Reshaping a nanobody against a bacterial cupin

The starting design is a 121-residue nanobody that rests mainly on its CDR2 loop against the strands of a bacterial cupin type-2 domain-containing protein. Every structure and outcome here comes from a computer prediction, and none from a lab measurement.

Target sequence: MDVTNYFPGDEMNLIDLGDGIKRKVTAYSDNLMCVEVHFEEGAVGALHSHPHEQITYILSGRFEFNIGGTKKILSAGDSTYKQPNIEHGAVCLEPGVLLDIFTPSRADFL

Starting nanobody: QVQLVESGGGSVQAGGSLRLSCAASGYISSSDVMAWFRQAPGKGDERVAVIVTGFDYINYADSVKGRFTISQDNAKNTVYLQMNSLKPEDTALYYCASSKGSRSKKRIENWGQGTQVTVSS

The predicted pose of the binder on its target:
Amino acid sequence: MDVTNYFPGDEMNLIDLGDGIKRKVTAYSDNLMCVEVHFEEGAVGALHSHPHEQITYILSGRFEFNIGGTKKILSAGDSTYKQPNIEHGAVCLEPGVLLDIFTPSRADFL
Amino acid sequence: QVQLVESGGGSVQAGGSLRLSCAASGYISSSDVMAWFRQAPGKGDERVAVIVTGFDYINYADSVKGRFTISQDNAKNTVYLQMNSLKPEDTALYYCASSKGSRSKKRIENWGQGTQVTVSS
């Protein structure tokens, strides 16, 4: 079957992960994935690691990130980069949406 | 496995102060959401204070803002609740709780047994 190029946002599922976090895979291939993550105030993306490289772009809200033990508060328009296997996480300070970009794709999200 | 043990409860007159401690033992955790809850007679549970370890986030219930302060001592693996200007309506069983993160089906994974706080007029 051929490559899927168009992912209309209203056709993609917003999945409730609990504890104030919802997730929507917005587009993907085997090697690249874009994910919206919606946070309520105080919701925690727990410290964890994975082999995927990851960029996060903050669409809205305010977040404190902890990447490799270094903390920084970021808001809409800011970005982070996470190298493979670096420990990272975030807490939502003001409700908002993160755009997570992974390579390779997070097959566990599908 | 995290075990949570509260201490510091007791009886105090209105306007007084108490400091509660919640010691976590037997487990080294990454980032936790640590919270203090209280249950007054005939009422449901109320989350009065939250701290997220590994981050600088703290939140309070409106009913206790300005009077209660949550803090932590990572070296002692202990979370504290300083309660000032206590009122009779603060009378409750106070217990601490922890959660490991957003992927858990549970909001709270561990509970302490609680410590009684009684505030008399």
């Amino acid at each position: 079957m051929d490559v899927t190029n168009y992912f209309p946002g209203d056709e993609m599922n917003l999945i409730d992960l609990g504890d104030g976090i919802k997730r929507k895979v917005t587009a993907y291939s085997d090697n690249l994935m874009c994910v919206e993550v919606h946070f309520e105030e105080g919701a925690v993306g727990a410290l964890h690691s994975h082999p995927h490289e990851q960029i996060t772009y903050i669409l809205s809200g305010r977040f404190e990130f902890n990447i490799g033990g270094t903390k920084k508060i970021l808001s809409a328009g800011d970005s982070t980069y996470k190298q493979p296997n670096i420990e990272h996480g975030a807490v939502c300070l003001e409700p908002g949406v993160l755009l997570d970009i992974f390579t390779p794709s997070r097959a566990d999200f599908l | 496995q995290v075990q949570l043990v509260e201490s510091g409860g007791g009886s105090v007159q209105a306007g007084g102060s108490l400091r509660l401690s919640c010691a976590a033992s037997g487990y080294i955790s990454s980032s936790d959401v640590m919270a203090w809850f209280r249950q007054a007679p005939g009422k449901g549970d109320e989350r009065v204070a939250v701290i997220v370890t590994g981050f600088d986030y703290i939140n309070y219930a409106d009913s206790v803002k300005g009077r209660f302060t949550i803090s932590q001592d990572n070296a002692k693996n202990t979370v504290y609740l300083q309660m000032n200007s206590l009122k009779p309506e603060d009378t409750a069983l106070y217990y601490c709780a922890s959660s490991k993160g957003s992927r858990s089906k549970k909001r709270i994974e561990n509970w302490g047994q609680g410590t009684q706080v009684t505030v008399s007029s």

Residues are numbered sequentially along each chain, not by an antibody scheme. The nanobody's Phe55 lies across the target's Leu47, Glu64, Asn66, Gly89, Ala90 and Val91. Around it in CDR2, Val52 touches the target's Val44, the Gly54 backbone hydrogen-bonds to Asn66, Asp56 pairs with Lys71, and Tyr57 leans on Gly42 and Val91. In CDR1, Ser31 hydrogen-bonds to the target's Leu47 backbone. Each step makes one or more swaps in the template, the best design so far, and is compared with it.

Step one, F55Y/G101D/S102D, is predicted to be very harmful, and no reliable pose emerges. Tyr55 adds a hydroxyl to a ring already surrounded by target residues, while the two CDR3 aspartates bring negative charge near the target's Val44, Ala46 and acidic Asp19. Either change could be responsible.

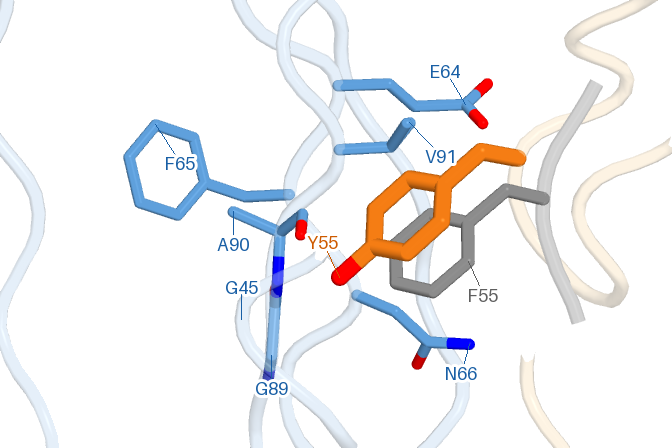
F55Y, overlaid on the earlier pose, with the old side chain gray, the new one orange, and target residues including Asn66 and Val91 blue. Throughout, dashed lines are the polar contacts of just the one model drawn; a bond that most other predictions lack is treated as absent in the text.

R103K is predicted to be harmless, with no real gain, so the template stays. In CDR3, Arg103 sits near the target's like-charged Arg23. Lysine instead rests on the target's Gly42 and hydrogen-bonds to its backbone, but this new contact does not translate into an advantage.

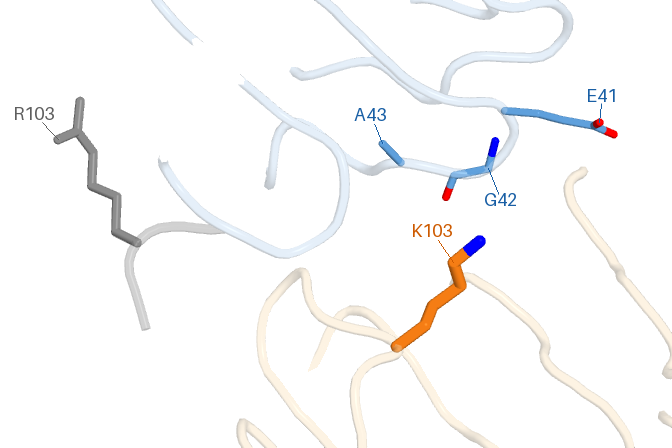
R103K beside the target's Glu41, Gly42 and Ala43, with the old binder overlaid on the new pose.

With D56L/S102Q/S104N, predicted binding is about level, and the template is unchanged. Leu56 gives up the salt bridge to the target's Lys71 but also removes a negative charge beside Glu64, and it lies against both. These effects may cancel. Gln102 only grazes the target's Asp19, and Asn104 finds no lasting partner.

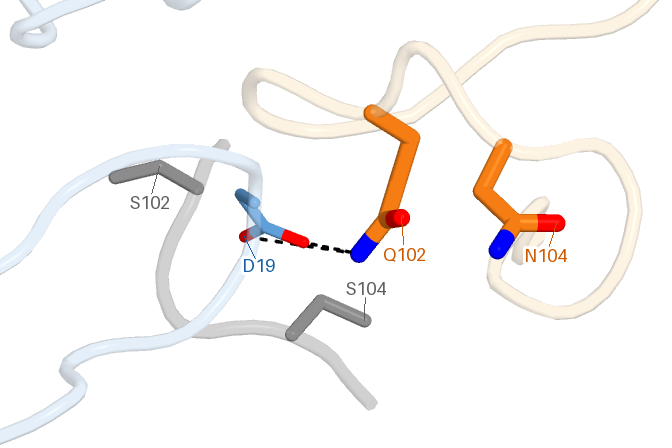
S102Q/S104N near the target's Asp19, with the old binder overlaid on the new pose.

S30T/G54K/R107I makes a poorer predicted binder, without a dependable pose. In the template, Ser30 has no stable contact and Arg107 only brushes the target's Asp19. Gly54 is closely engaged with the target's Asn66, so a long lysine there is the natural suspect, though the swaps are not separated.

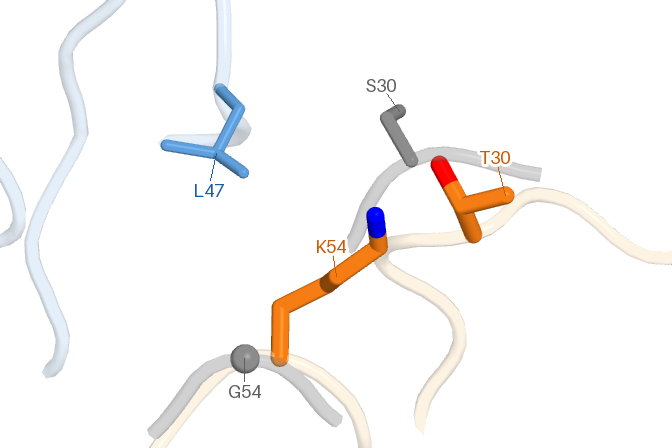
G54K/S30T with the target's Leu47.

G54L/Y57Q/S102F is predicted to be strongly harmful, and its placement is uncertain too. It adds bulk at position 54, removes the aromatic ring that covers the target's Gly42 and Val91, and puts a large ring where Ser102 skims Asp19. Any of these could spoil the fit.

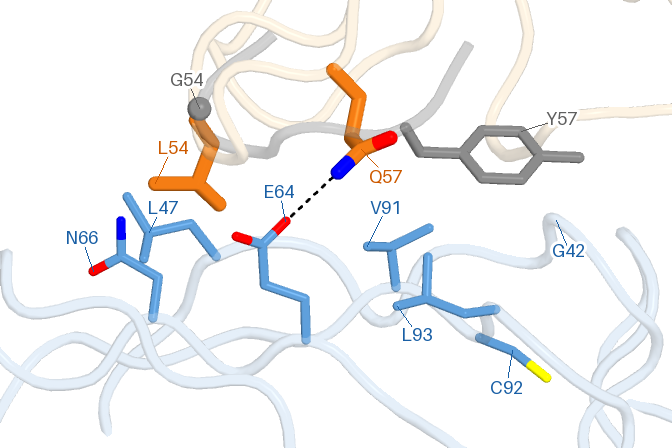
Y57Q/G54L among target residues including Gly42, Asn66 and Val91.

D56G/K100F/S102K gives a much poorer predicted binder, again with no trustworthy pose. Unlike leucine, glycine at 56 leaves no side chain to meet the target's Glu64 and Lys71, and it may loosen CDR2. The CDR3 swaps alter light contacts near the target's Ala46 and could also contribute.

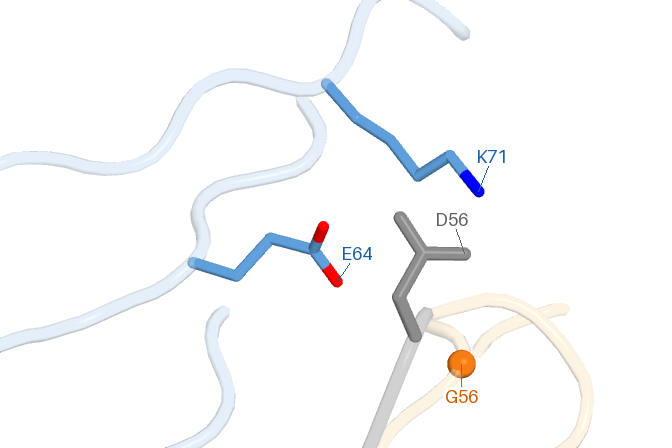
D56G by the target's Glu64 and Lys71, overlaid on the earlier pose.

S29Y/S30R/R107Y is predicted to be helpful and becomes the template. Tyr107 settles against the target's Asp19, which arginine hardly reached. The nanobody's Ser102 now meets Asp19 too, and Arg103 hydrogen-bonds to the target's Glu41 backbone. Neither CDR1 position holds a contact before or after, so better seating of CDR3 is a plausible cause, though credit belongs to the set.

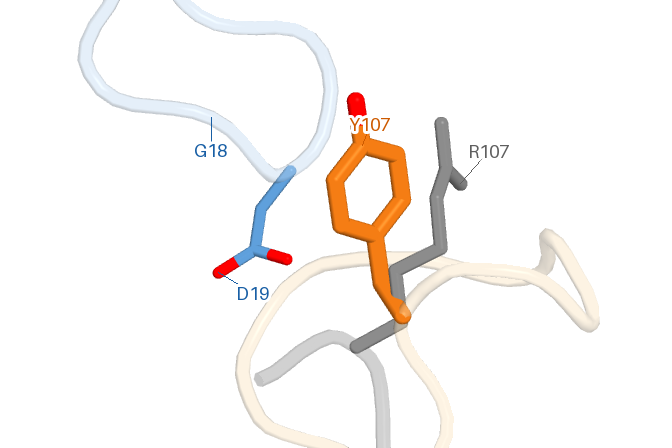
R107Y next to the target's Gly18 and Asp19.

Next, G54A/R103I/Y107R yields a poorer predicted binder, despite some attractive contacts. Ala54 keeps the backbone bond to the target's Asn66, Ile103 forms a backbone-to-backbone bond with Gly42, and Arg107 gains a salt bridge to Glu40. However, the nanobody's Asp56 loses touch with the target's Glu64. A small shift in CDR2 or the loss of the tyrosine ring may outweigh the gains.

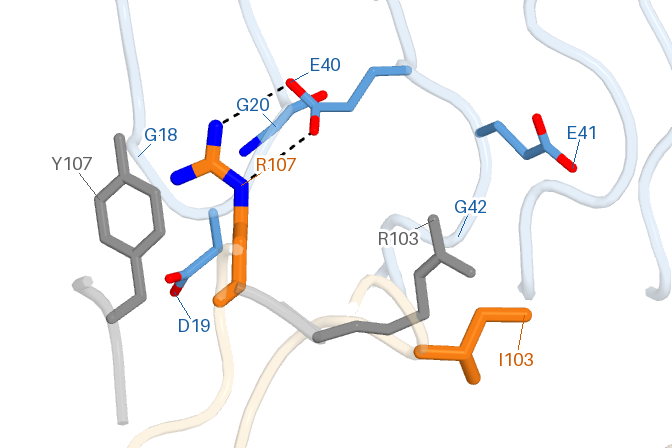
R103I/Y107R with target residues including Asp19, Glu40 and Gly42.

G54V/G101S is predicted to do great harm, leaving no convincing pose. Both swaps replace a glycine, one at the target's Asn66 and one lightly touching Asp19 and Val44. Glycine fits tight spaces and allows backbone angles that other residues resist, and either site may rely on that.

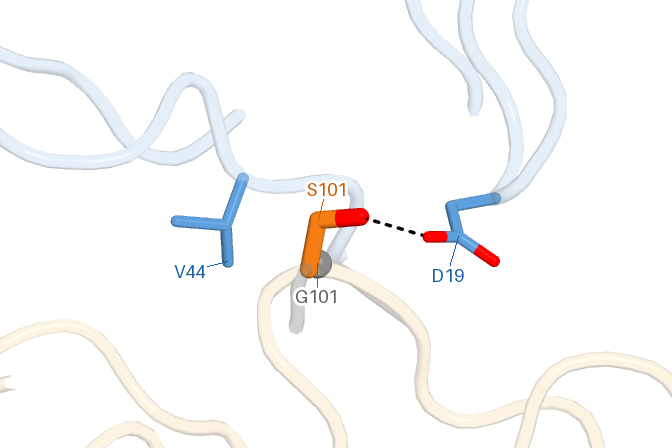
G101S near the target's Asp19 and Val44.

R103T alone produces a much better predicted binder, which takes over as the template. Arginine's bond to the target's Glu41 backbone gives way to a backbone-to-backbone bond with Gly42. Elsewhere, the nanobody's Tyr57 leaves Gly42 and bonds to Glu64 through its backbone, and Lys106 pairs with Glu40. The short threonine may let CDR3 lie closer along the target's strand. Ile103 made the same Gly42 bond in a poorer design, but it came with other swaps.

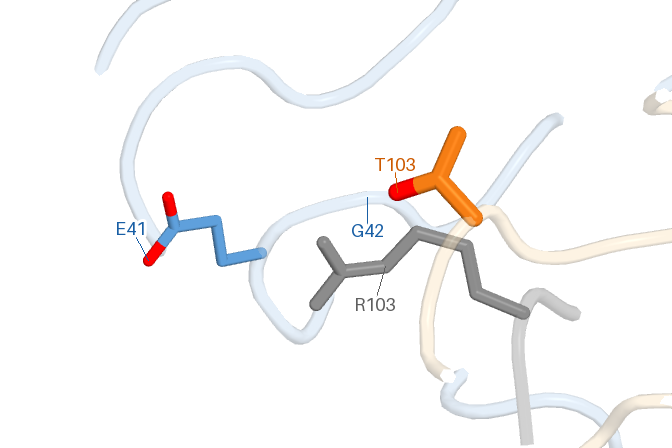
R103T beside the target's Glu41 and Gly42.

Predicted binding is far poorer for D56L/G101L. The template's Gly101 has a backbone bond to the target's Val44. Leucine keeps it and adds contact with Asp19 and Ala46, but the nanobody's Lys106 loses its salt bridge to Glu40. Since Leu56 was tolerated in an earlier combination, crowding at 101 is the likelier explanation.

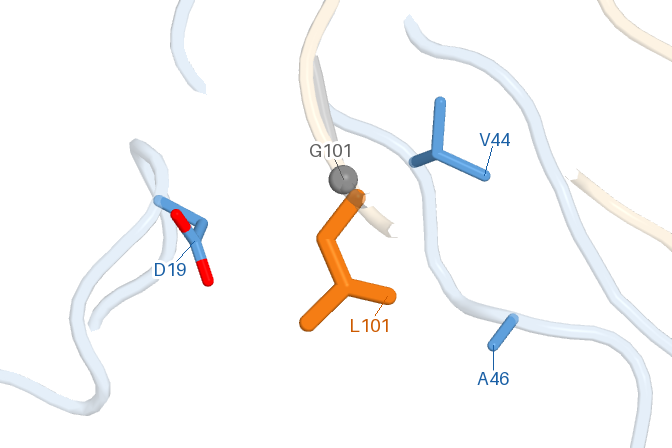
G101L with the target's Asp19, Val44 and Ala46.

S104N is predicted to be harmless but no improvement, and it is not kept. Serine has no regular partner, and asparagine just reaches the target's Glu40. The salt bridge from Lys106 to Glu40 disappears here too, which suggests that this pairing matters little.

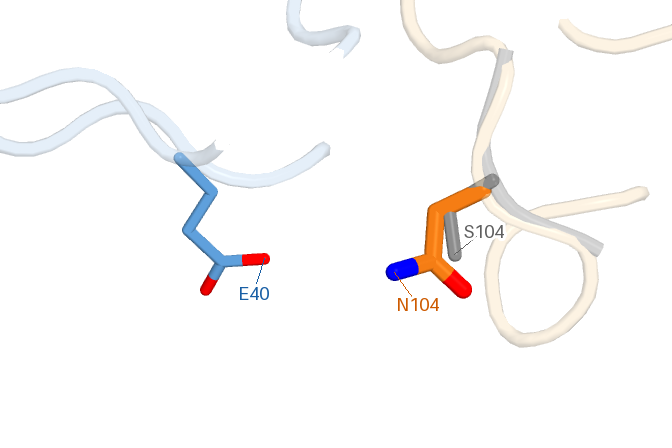
S104N near the target's Glu40.

For S31V/Y107K, the prediction is severe harm and an unresolved pose. By now Tyr107 covers the target's Asp19 and Gly20 and hydrogen-bonds to Glu40. Lysine complements their acidic character but cannot supply a flat ring. Ser31 has no persistent contact in this template, although valine there might still disturb CDR1.

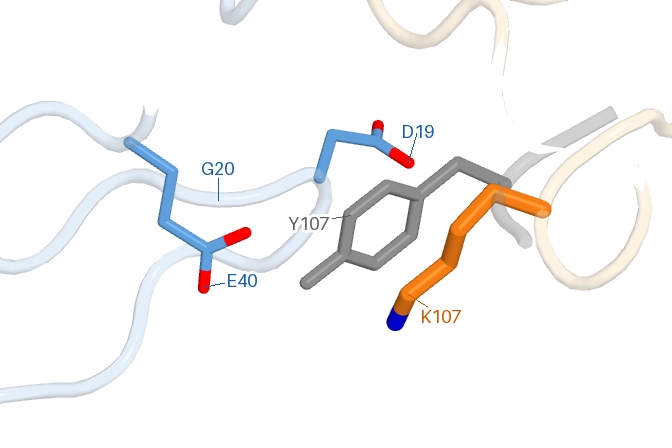
Y107K by the target's Asp19, Gly20 and Glu40, overlaid on the earlier pose.

V52L/F55V is a far poorer predicted binder that cannot be placed with confidence. Valine is too small to span the patch from the target's Leu47 to Val91 that Phe55 covers, while Leu52 adds length where valine already meets Val44 and Val91. Both swaps stay hydrophobic, so shape probably matters here.

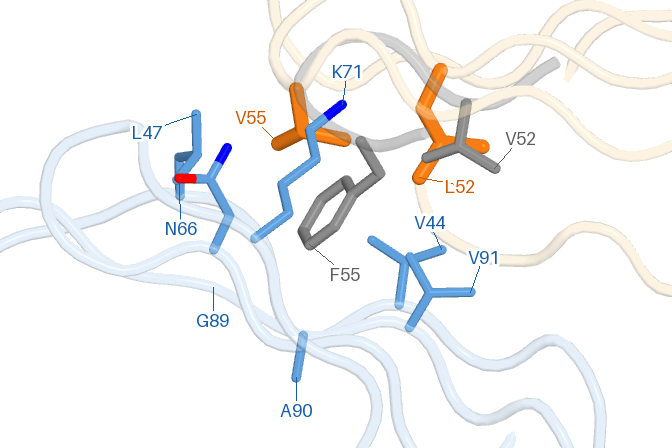
F55V/V52L among target residues including Val44, Leu47 and Val91.

D32E/T53L is predicted to be helpful and becomes the new template. Neither position, in CDR1 and CDR2 respectively, keeps a contact with the target before or after. Yet the nanobody's Ser31 now rests on the target's Leu47, and Lys100 forms a salt bridge with Asp19. The effect may be indirect, through the shape of the loops.

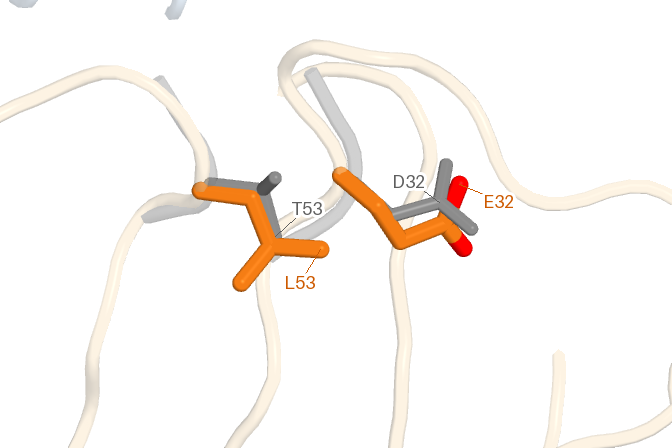
D32E/T53L, with no target residue close enough to be drawn.

S31P gives a poorer predicted binder. Ser31 touches the target's Leu47 and hydrogen-bonds to its backbone, whereas proline, which cannot donate a hydrogen bond, does neither. The salt bridges from the nanobody's Arg30 to Glu87 and Lys100 to Asp19 also vanish, hinting that the rigid ring shifts more than one residue.

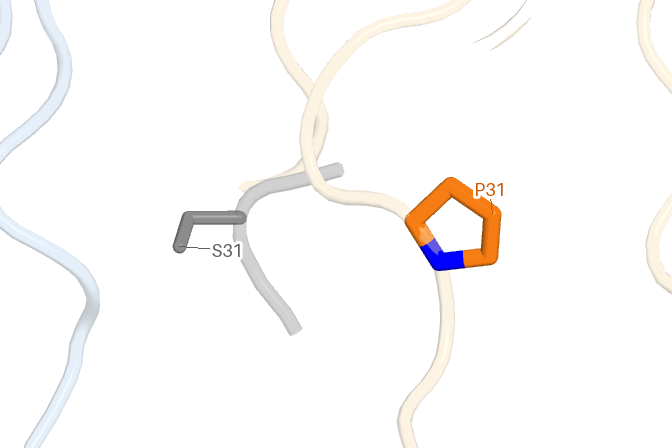
S31P, with the old binder overlaid on the new pose and no target residue near enough to draw.

G54D is predicted to be very harmful on its own. The backbone bond to the target's Asn66 survives, but the new side chain presses on Leu47, while the nanobody's Ser31 and Phe55 lose their packing against it. A charged group appears to displace better partners from this hydrophobic residue, consistent with the poorer showing of every design that replaces Gly54.

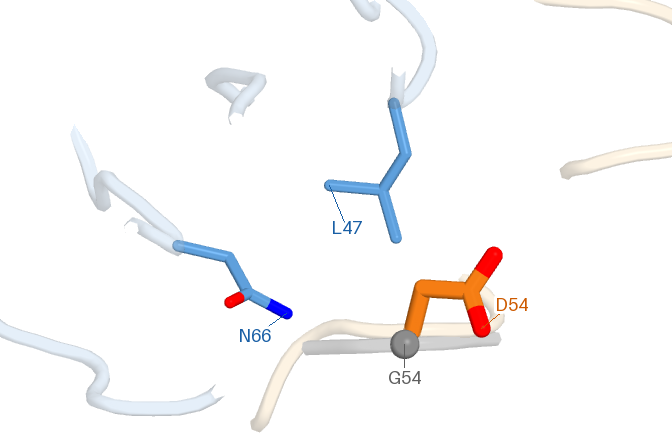
G54D with the target's Leu47 and Asn66.

The best design overall carries S29Y/S30R/D32E/T53L/R103T/R107Y. It is a far better predicted binder than the start, with a confidently modelled interface.

Its sequence: QVQLVESGGGSVQAGGSLRLSCAASGYIYRSEVMAWFRQAPGKGDERVAVIVLGFDYINYADSVKGRFTISQDNAKNTVYLQMNSLKPEDTALYYCASSKGSTSKKYIENWGQGTQVTVSS

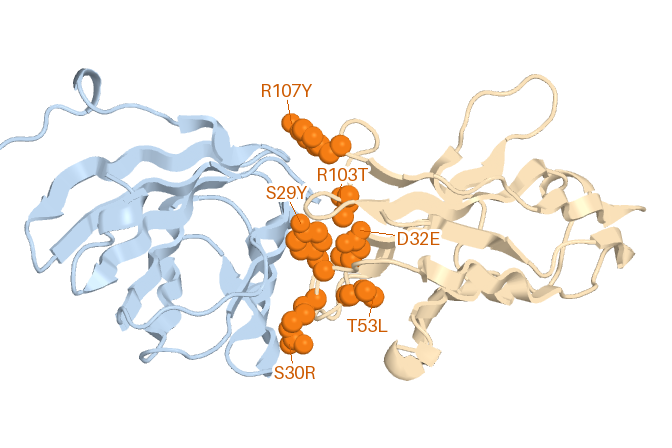
The final complex, with the target pale blue, the nanobody pale orange, and side chains that differ from the start as orange spheres.

The predictions favor a CDR2 built around Phe55 on the target's Leu47-to-Val91 patch, flanked by a compact Val52 and an aromatic Tyr57, with glycine at 54 next to the target's Asn66. Position 56 seems to want a side chain that reaches the target's Lys71, though not necessarily a charged one. In CDR1, they favor Ser31 as a hydrogen-bond donor to the target's Leu47, with Arg30 reaching Glu87.

In CDR3, the favored arrangement has Gly101 and a short Thr103 bonding backbone to backbone with the target's Val44 and Gly42, while Tyr107 and Lys100 meet the acidic loop around Asp19. The changes to avoid are side chains at 54 or 101, proline at 31, and replacement of the rings at 55, 57 or 107. Of these warnings, only those against Asp54 and Pro31 rest on single swaps, and the others are inferred from combinations.